# Designing a minibinder against a Helicobacter FeoA-like protein

The surface covered by the binder lay across a small β-sheet on a Helicobacter protein with a ferrous iron transporter FeoA-like domain. A helix bearing aromatic and charged side chains flanked one side, and a loop bordered the other.

Target sequence: MLFKSTNKDSEQRIKMTLYDCNLGEECKIVRCDTQDNALKDRFISFGIVKDKVCRVVSHSINHLAVAVIIEGTQVALRDSEAKLIIVEPIK

Starting binder, 67 residues: NNAGDFPIEEMEVKIRVNPEKDTIEIEVIARSAKTGEIRRLPEIMDGDATIEDIANVIEMAVSQIQQ

Co-folded model of the target and the binder:
Amino acid sequence: MLFKSTNKDSEQRIKMTLYDCNLGEECKIVRCDTQDNALKDRFISFGIVKDKVCRVVSHSINHLAVAVIIEGTQVALRDSEAKLIIVEPIK
Amino acid sequence: NNAGDFPIEEMEVKIRVNPEKDTIEIEVIARSAKTGEIRRLPEIMDGDATIEDIANVIEMAVSQIQQ
């Protein structure tokens, strides 16, 4: 039985955020982990909603901003905002 | 070999406020010194963005144009 899954990859999949996406890879939005309703509404207005496919395409040099493509629109988010958006890789 | 390089000879940054959507719309437009190719990269961001936020977005857009 080779599945002694104490490997770090399994633990890291508990919570992967949009900020953590590999550049150029597509991710699917799972949820937004915030209780701030104004922020949730802003995410919705950018098209950041469950099951949408997105792709991180850049980080600023200081890592305080991230650019993401959602439905053909490029949206810039602060790093703190991207860390609130839970995603999973697309197979 | 210059494949994958985009040396910028001229660049313009257009910044527009969209009060209806509470967004700032940024478009970076750059021309390659090597080929004359023009690339445009439009982005939207939060309307409450600071000058630092805008600078970070422009920097990311330039980096993307040059890839």
């Amino acid at each position: 039985m080779l599945f002694k899954s104490t490997n770090k990859d399994s633990e890291q999949r508990i919570k992967m955020t949009l900020y953590d996406c590999n550049l150029g890879e597509e991710c699917k939005i799972v949820r937004c982990d915030t209780q701030d309703n104004a922020l949730k509404d802003r995410f919705i207005s950018f098209g950041i909603v469950k099951d949408k496919v997105c792709r991180v395409v850049s980080h600023s040099i200081n890592h305080l901003a991230v650019a993401v493509i959602i439905e053909g629109t490029q949206v810039a988010l602060r790093d703190s905002e991207a860390k609130l958006i839970i995603v999973e890789p697309i197979k | 070999n210059n494949a994958g390089d985009f040396p910028i000879e001229e660049m313009e940054v257009k910044i527009r406020v969209n009060p209806e959507k509470d967004t700032i719309e940024i478009e970076v437009i750059a021309r390659s010194a090597k080929t004359g190719e023009i690339r445009r990269l439009p982005e939207i961001m939060d309307g409450d963005a600071t000058i630092e936020d805008i600078a970070n977005v422009i920097e990311m857009a330039v980096s993307q144009i040059q890839q």

The binder's third strand paired with the target's backbone at Gln74 and Ala76, near the target's Arg42, Phe46 and Arg78. The binder's helix lay along target residues Val57 to Asn62. All structures and binding effects described here were computed, and none was measured. Each candidate carried changes to the binder and was compared with the baseline, the best design up to that point.

## 1. I44T + D48Y + E59W

Binder Ile44 made the backbone hydrogen bonds to the target strand and rested against target Phe46, Thr73 and Val75. Binder Asp48, in a loop, only grazed the target's arginines, while Glu59, in the helix, met the target's Ser60 and Ile61 and hydrogen-bonded to the latter's backbone.

For this variant, predicted affinity fell far below the baseline. No reliable complex emerged, so the loss could not be traced to a particular change.

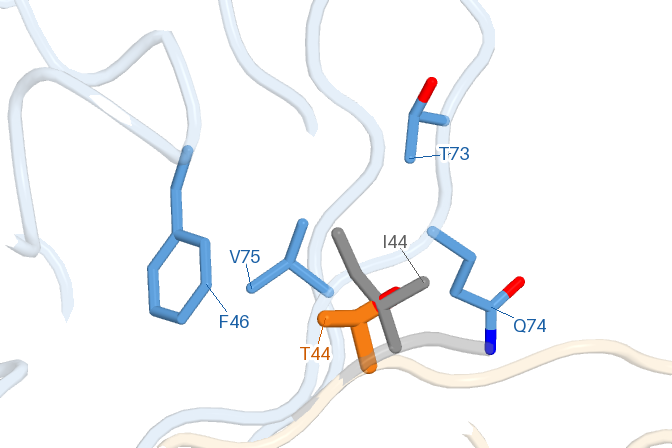
I44T beside target Phe46, Thr73, Gln74 and Val75, with the old side chain gray, the new one orange and the target blue. Throughout, dashed lines are the polar contacts of just the one model drawn; the text goes by what most predictions agree on, which may be fewer bonds.

## 2. T23A + I44S + E59D

Binder Thr23, on the second strand, leaned on target Phe46, as did Ile44. Binder Glu59 reached the target loop at Ile61.

The short version: likely much worse binding. The binder's placement was uncertain. Every change shortened a contacting side chain, so together they may have removed too much of the touching surface.

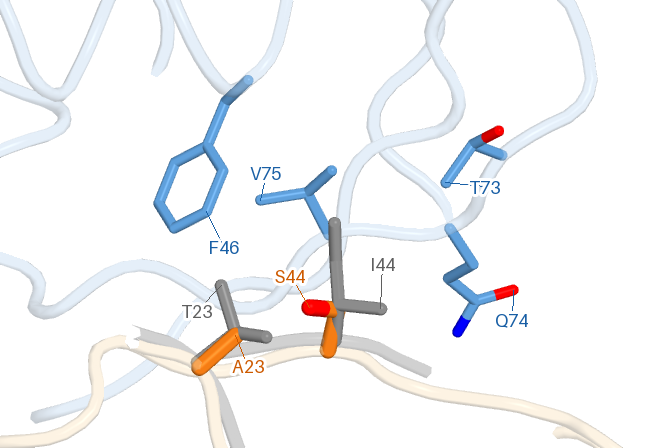
I44S and T23A, overlaid on the earlier design's position, with target Phe46, Thr73, Gln74 and Val75.

## 3. P42I + E43R + I44V

These were neighbors on the binder's pairing strand. Pro42 brushed target Gln74, Glu43 hydrogen-bonded to it, and Ile44 lay against target Phe46 and Val75.

After these changes, the computed affinity was far lower. There was no dependable structure to explain why, although rewriting consecutive residues could have disturbed the strand pairing.

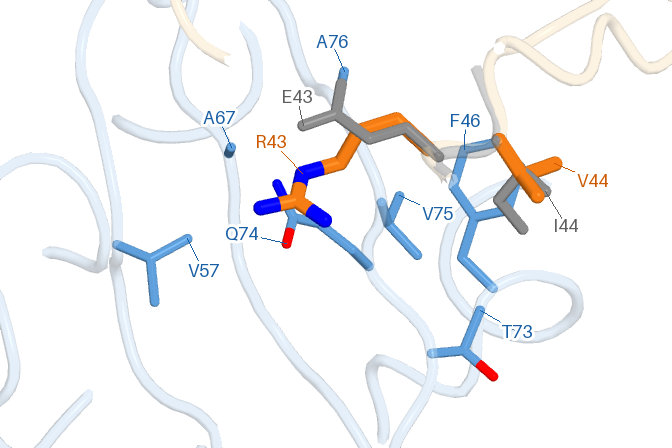
I44V and E43R, superimposed on the earlier design's position, near target Phe46, Gln74, Val75 and Ala76.

## 4. D46M

Binder Asp46, on the third strand, formed salt bridges with target Arg42 and Arg78 but also sat near the like-charged target Glu81.

Due to D46M, the modelled interaction was reinforced, and this candidate became the baseline. Binder Met46 lay against target Ala76. The strand also shifted register: binder Met45 took over the backbone pairing and the contact with target Phe46, while Pro42 gained a backbone hydrogen bond to target Gln74.

An uncharged, flexible side chain probably suited this partly nonpolar site and avoided repulsion from Glu81. The target's arginines still had a partner in binder Asp48.

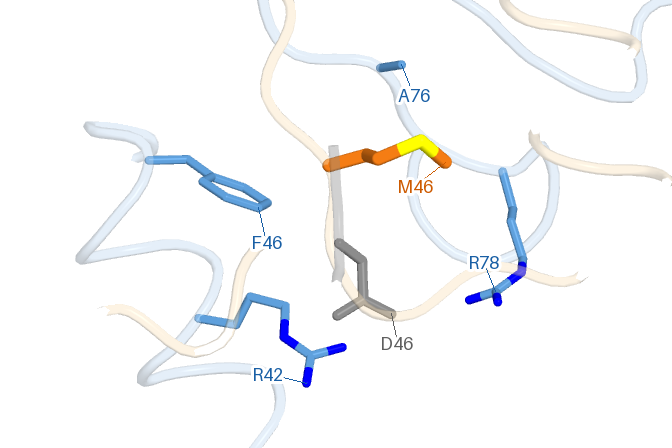
D46M with target Arg42, Phe46, Ala76 and Arg78.

## 5. D22Y + M45S + M60W

On the binder's second strand, Asp22 formed a salt bridge with target Arg42. Binder Met45 covered target Phe46 and Thr73, and Met60, in the helix, nestled among target residues 58–60 and 65–67.

For this variant, binding probably deteriorated sharply. Binder Tyr22 found no lasting partner, and Ser45 kept the backbone pairing without the side-chain packing. Binder Trp60 touched only target Ser58 and Ala67, while Asn56 lost packing nearby. The lost salt bridge, the reduced nonpolar cover and the bulky ring could each have contributed.

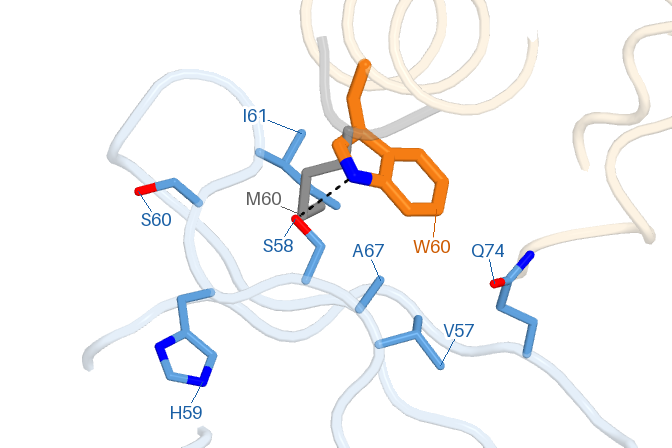
M60W with target Val57 through Ile61, Ala67 and Gln74.

## 6. L41V + I44T + D48E

Binder Leu41 skimmed target Gln74, and Ile44 now rested on that same residue. Binder Asp48 formed salt bridges with target Arg42 and Arg78.

From what the model said, these changes likely had little effect on binding, and the baseline stayed. Binder Val41 remained peripheral, while Thr44 took up the backbone pairing and touched target Phe46. Binder Glu48 lost the salt bridges but kept a backbone hydrogen bond to target Arg78. Gains and losses may have balanced. In this setting, at least, a β-branched threonine was tolerated at position 44.

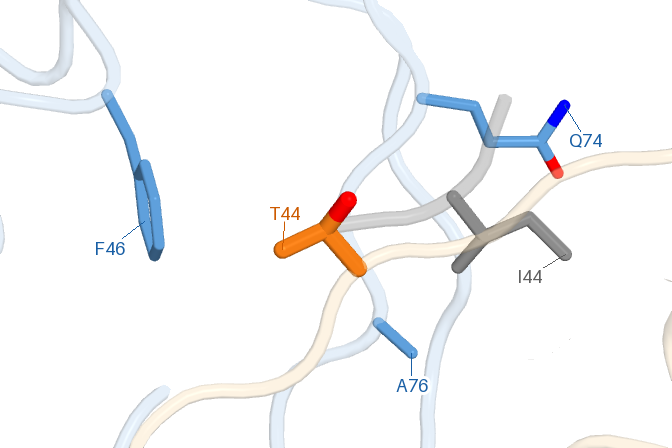
I44T with target Phe46, Gln74 and Ala76.

## 7. P42L + E43R + M46F

Binder Pro42 made a backbone hydrogen bond to target Gln74, which Glu43 hardly reached. Binder Met46 lay on target Ala76.

For this variant, predicted affinity dropped steeply. Binder Leu42 lost the hydrogen bond, though Arg43 made one to target Gln74. The new phenylalanine reached the target's Arg42, Phe43, Phe46, Leu77 and Glu81, while binder Met45 lost packing. The contacts did not explain so large a loss, a reminder that touching more residues need not mean a better fit.

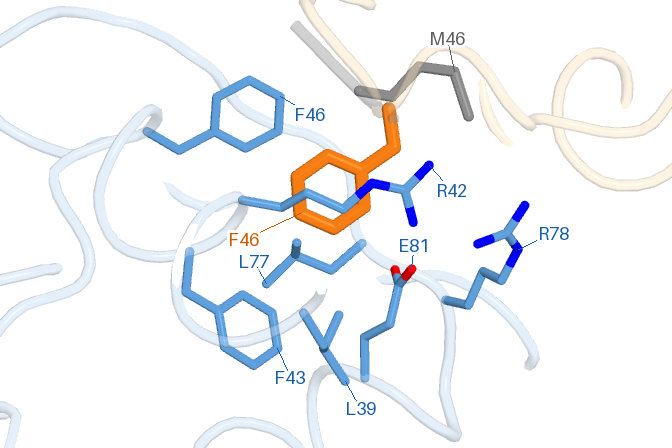
M46F among target Leu39, Arg42, Phe43, Phe46, Leu77 and Glu81.

## 8. D22W + G47K + M60Q

Binder Asp22 paired with target Arg42, and Gly47, in the loop, lay at the fringe of target Arg42 and Phe46. Binder Met60 occupied its site between target Ser58 and Ala67.

The short version: binding was likely far weaker. The complex could not be modelled with confidence. Removing an acid and adding a lysine near the target's arginine was plausibly unfavorable, as was putting a polar amide at binder position 60.

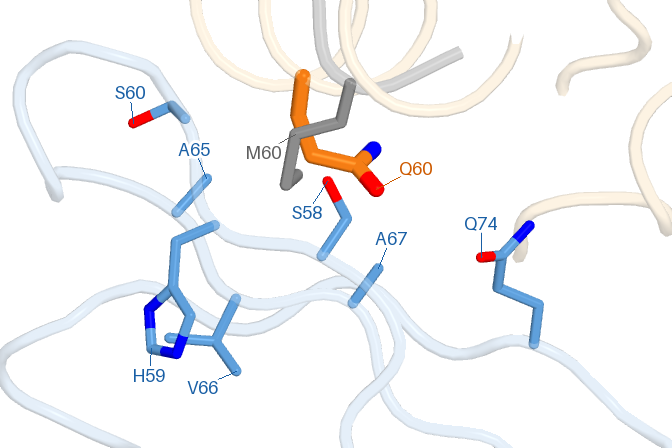
M60Q with target Ser58 through Ser60, Ala65 through Ala67, and Gln74.

## 9. E43Y + D53E + M60N

Binder Glu43 had little contact with target Gln74. In the binder's helix, Asp53 lay against target Arg78 in a salt bridge, and Met60 sat against the target sheet.

After these changes, the expected affinity was much lower, and the binder shifted on the target. Binder Tyr43 rested on target Gln74, and Glu53 kept the salt bridge. Binder Asn60 offered only a hydrogen bond to target Ser58, perhaps a poor exchange for methionine's packing, although its effect was not isolated.

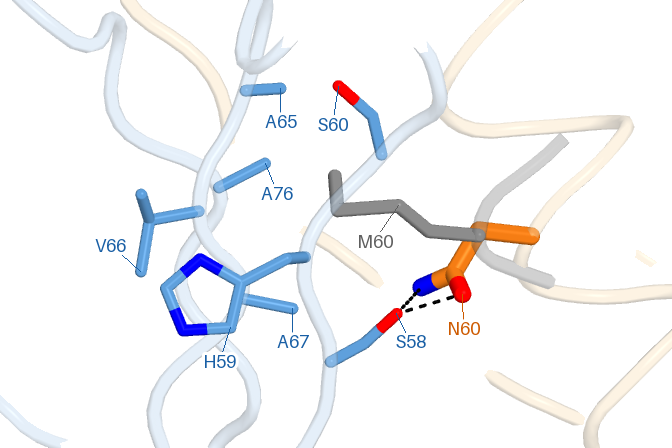
M60N with target Ser58 through Ser60, Ala65 through Ala67, and Ala76.

## 10. M60Y + Q64T

One helical turn beyond Met60 and its broad contact with the target sheet, binder Gln64 touched target Ser58 and hydrogen-bonded to target Gln74.

Due to this pair, the predicted interaction was severely undermined. Binder Tyr60 touched target Ser58 and hydrogen-bonded to Gln74, but Thr64 made no persistent contact. As with tryptophan at position 60, binder Asn56 lost its packing. The ring may have been too bulky, and threonine too short to reach.

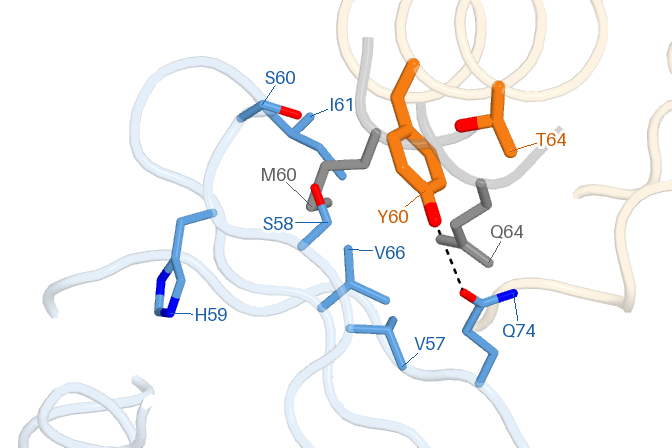
M60Y and Q64T with target Val57 through Ile61, Val66 and Gln74.

## 11. M46Y + E52P + N56E

Binder Met46 rested on target Ala76. In the binder's helix, Glu52 grazed target Asn62 and Leu64, while Asn56 hydrogen-bonded to target Asn62 and touched target Ser60 and Ala65.

For this variant, binding probably worsened greatly. Binder Tyr46 reached the target helix around Phe43 and Phe46, and Pro52 had no stable contact. Binder Glu56 hydrogen-bonded to target Ser60 instead of Asn62. Proline may have strained the helix, so the aromatic ring could not be blamed alone.

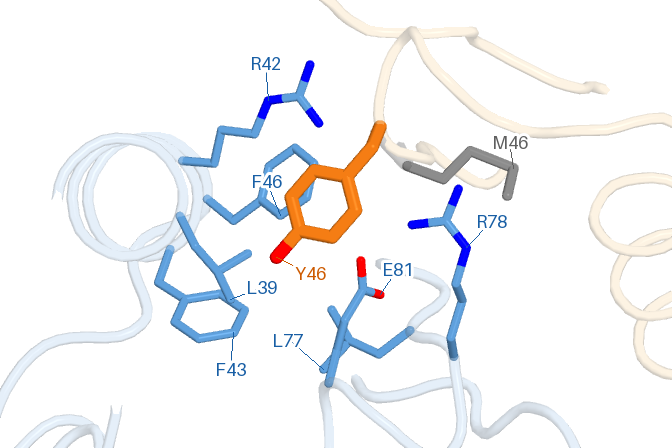
M46Y among target Leu39, Arg42, Phe43, Phe46, Leu77 and Glu81.

## 12. L41F + E43K + M46H

Binder Leu41 and Glu43 both lay at the edge of contact with target Gln74, and Met46 touched target Ala76.

From what the model said, this combination likely diminished binding a great deal. No trustworthy arrangement was found, leaving the cause open. Like the other candidates with a ring at binder position 46, it carried additional changes.

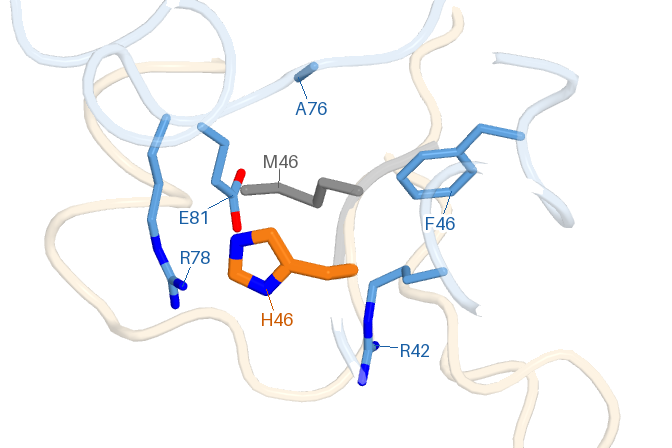
M46H with target Arg42, Phe46, Ala76, Arg78 and Glu81.

## 13. Q64E

Binder Gln64, near the end of the helix, rested on target Ser58 and hydrogen-bonded to target Gln74.

For the Q64E variant, predicted affinity fell. Binder Glu64 kept the Ser58 contact but lost the hydrogen bond. In this arrangement, the new charge may have been partly buried without a compensating partner.

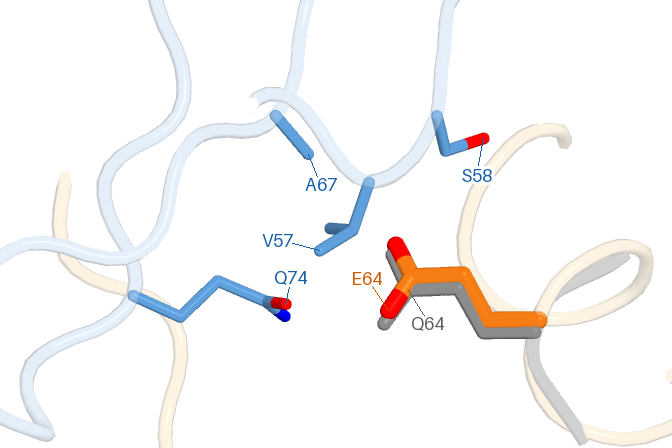
Q64E with target Val57, Ser58, Ala67 and Gln74.

## 14. M60A + Q64E

Binder Met60 spanned target residues 58–60 and 65–67, with binder Gln64 beside it, contacting target Ser58 and Gln74.

The short version: likely better binding, and both changes entered the baseline. Binder Ala60 touched target His59 and made a backbone hydrogen bond to Ser58. Binder Glu64 moved onto target Val57, and the binder's own Val57 gained contact with target Ala76.

Because Q64E alone had been predicted to weaken binding, the gain pointed to M60A, at least alongside Glu64. The small side chain probably let the helix settle closer to the target.

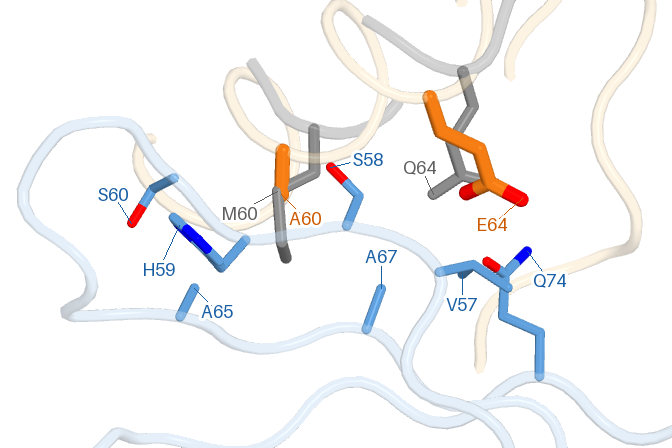
M60A and Q64E with target Val57 through Ser60, Ala65, Ala67 and Gln74.

## 15. E43R + M46Q + D48E

Binder Glu43 scarcely met target Gln74, and Met46 lay on target Ala76. Binder Asp48 formed a salt bridge with target Arg42 and a backbone hydrogen bond to Arg78.

After these changes, the modelled affinity was far lower, with no well-defined complex. D48E had been tolerated in an earlier combination, which cast more suspicion on the arginine or the polar glutamine without settling the matter.

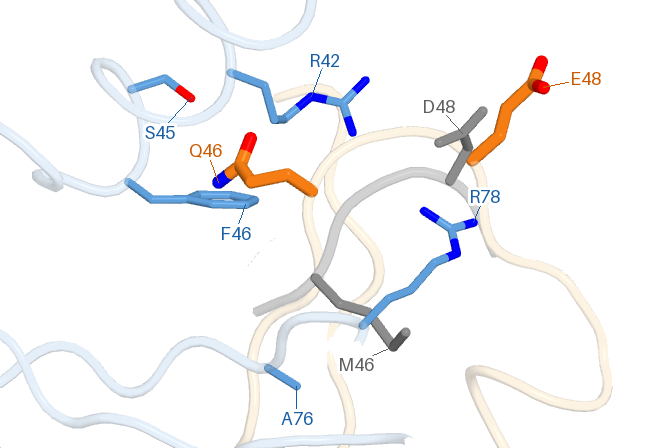
D48E and M46Q, overlaid on the earlier design's position, with target Arg42, Ser45, Phe46, Ala76 and Arg78.

## 16. I44V

Binder Ile44 lay against target Gln74 and Ala76, while its neighbor Met45 made the backbone pairing.

Due to I44V, the computed interaction was weakened. Binder Val44 took over the pairing and touched target Phe46 and Val75. Binder Met46 reached target Leu39, but Met45 left target Phe46, and Pro42 lost its hydrogen bond. This exchange of contacts did not clearly explain the decline.

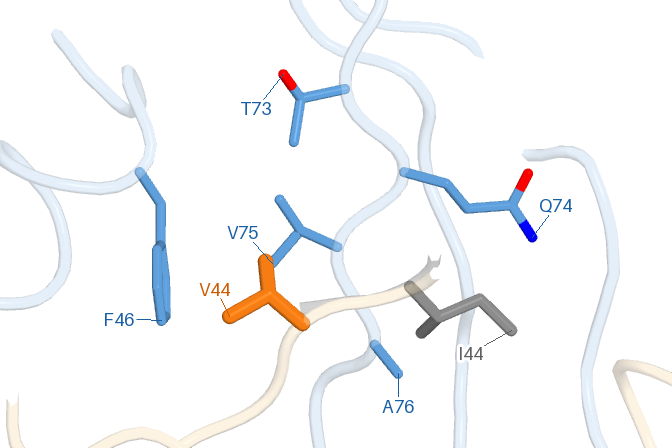
I44V with target Phe46 and Thr73 through Ala76.

## 17. A60E

Binder Ala60 sat against target His59, with its backbone hydrogen-bonded to target Ser58.

For the A60E variant, binding probably deteriorated drastically, and no convincing complex was obtained. This single change suggested that the snug site could not accommodate a longer, charged side chain, consistent with the poor predictions for candidates carrying glutamine or asparagine there.

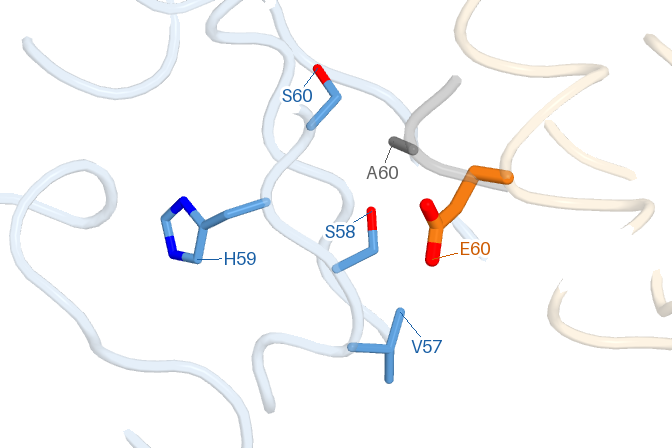
A60E with target Val57 through Ser60.

## 18. E43L + I44V + S63Q

Binder Glu43 made only marginal contact with target Gln74, and Ile44 rested on target Gln74 and Ala76. Binder Ser63, in the helix, just brushed target Ser58 and His59.

From what the model said, these changes likely enhanced binding, and all were kept. Binder Leu43 and Leu41 lay against target Gln74, Val44 paired with the target strand and touched Phe46 and Val75, and Gln63 reached target Ile61.

Since I44V alone had been unfavorable, the gain presumably depended on E43L, S63Q or both. Leucine may have supported the strand, while glutamine extended the helix's contact with the target loop.

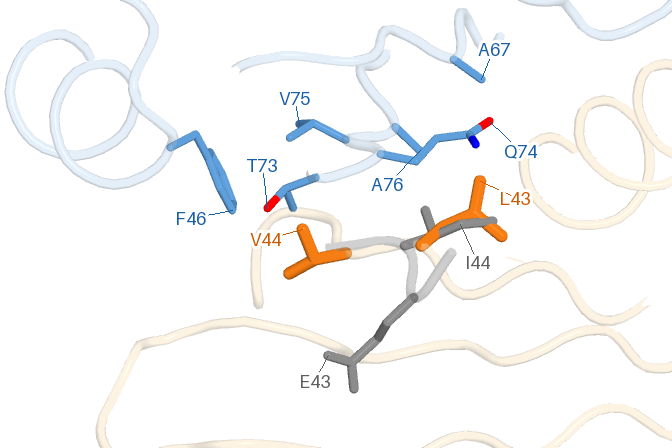
I44V and E43L with target Phe46, Ala67 and Thr73 through Ala76.

## What the target asked of a binder

Candidate 18 was the best overall, combining E43L + I44V + D46M + M60A + S63Q + Q64E. It had a confidently modelled interface and was predicted to bind far better than the starting design.

Final binder: NNAGDFPIEEMEVKIRVNPEKDTIEIEVIARSAKTGEIRRLPLVMMGDATIEDIANVIEAAVQEIQQ

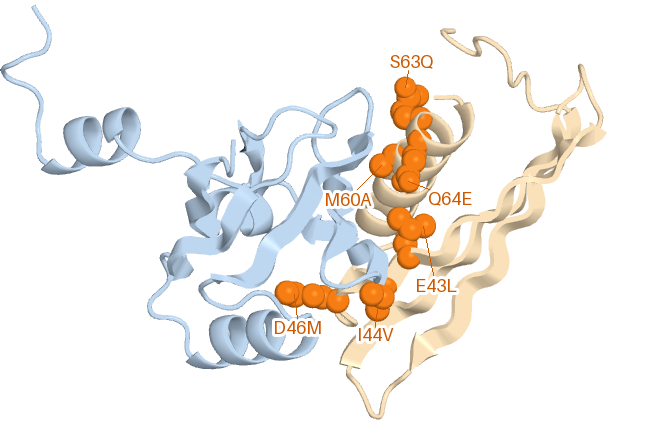
The final complex, with the target pale blue, the binder pale orange and side chains that differ from the start shown as orange spheres.

The predictions favored a binder strand paired with the target's backbone at Gln74 and Ala76 and lined with nonpolar side chains. Binder Val44 covered target Phe46 and Val75, although valine was favored only with accompanying changes, and Leu43 lay on target Gln74. Flexible methionine suited binder position 46, finally reaching the target's Leu39, Arg42, Phe43 and Phe46. Beside it, the acidic binder residues Asp48 and Asp53 met the target's arginines, Arg42 and Arg78.

On the binder's helix, the predictions favored a small alanine at position 60, close to target Ser58 and His59. Polar side chains surrounded it: binder Asn56 met target Asn62, Glu59 and Gln63 met target Ile61, and Glu64, favored only alongside Ala60, regained the hydrogen bond to target Gln74.

The clearest things to avoid were glutamate at binder position 60 and aspartate at 46. The predictions also disfavored aromatic or amide side chains at those two positions and basic ones at 43, though that evidence came only from combined changes.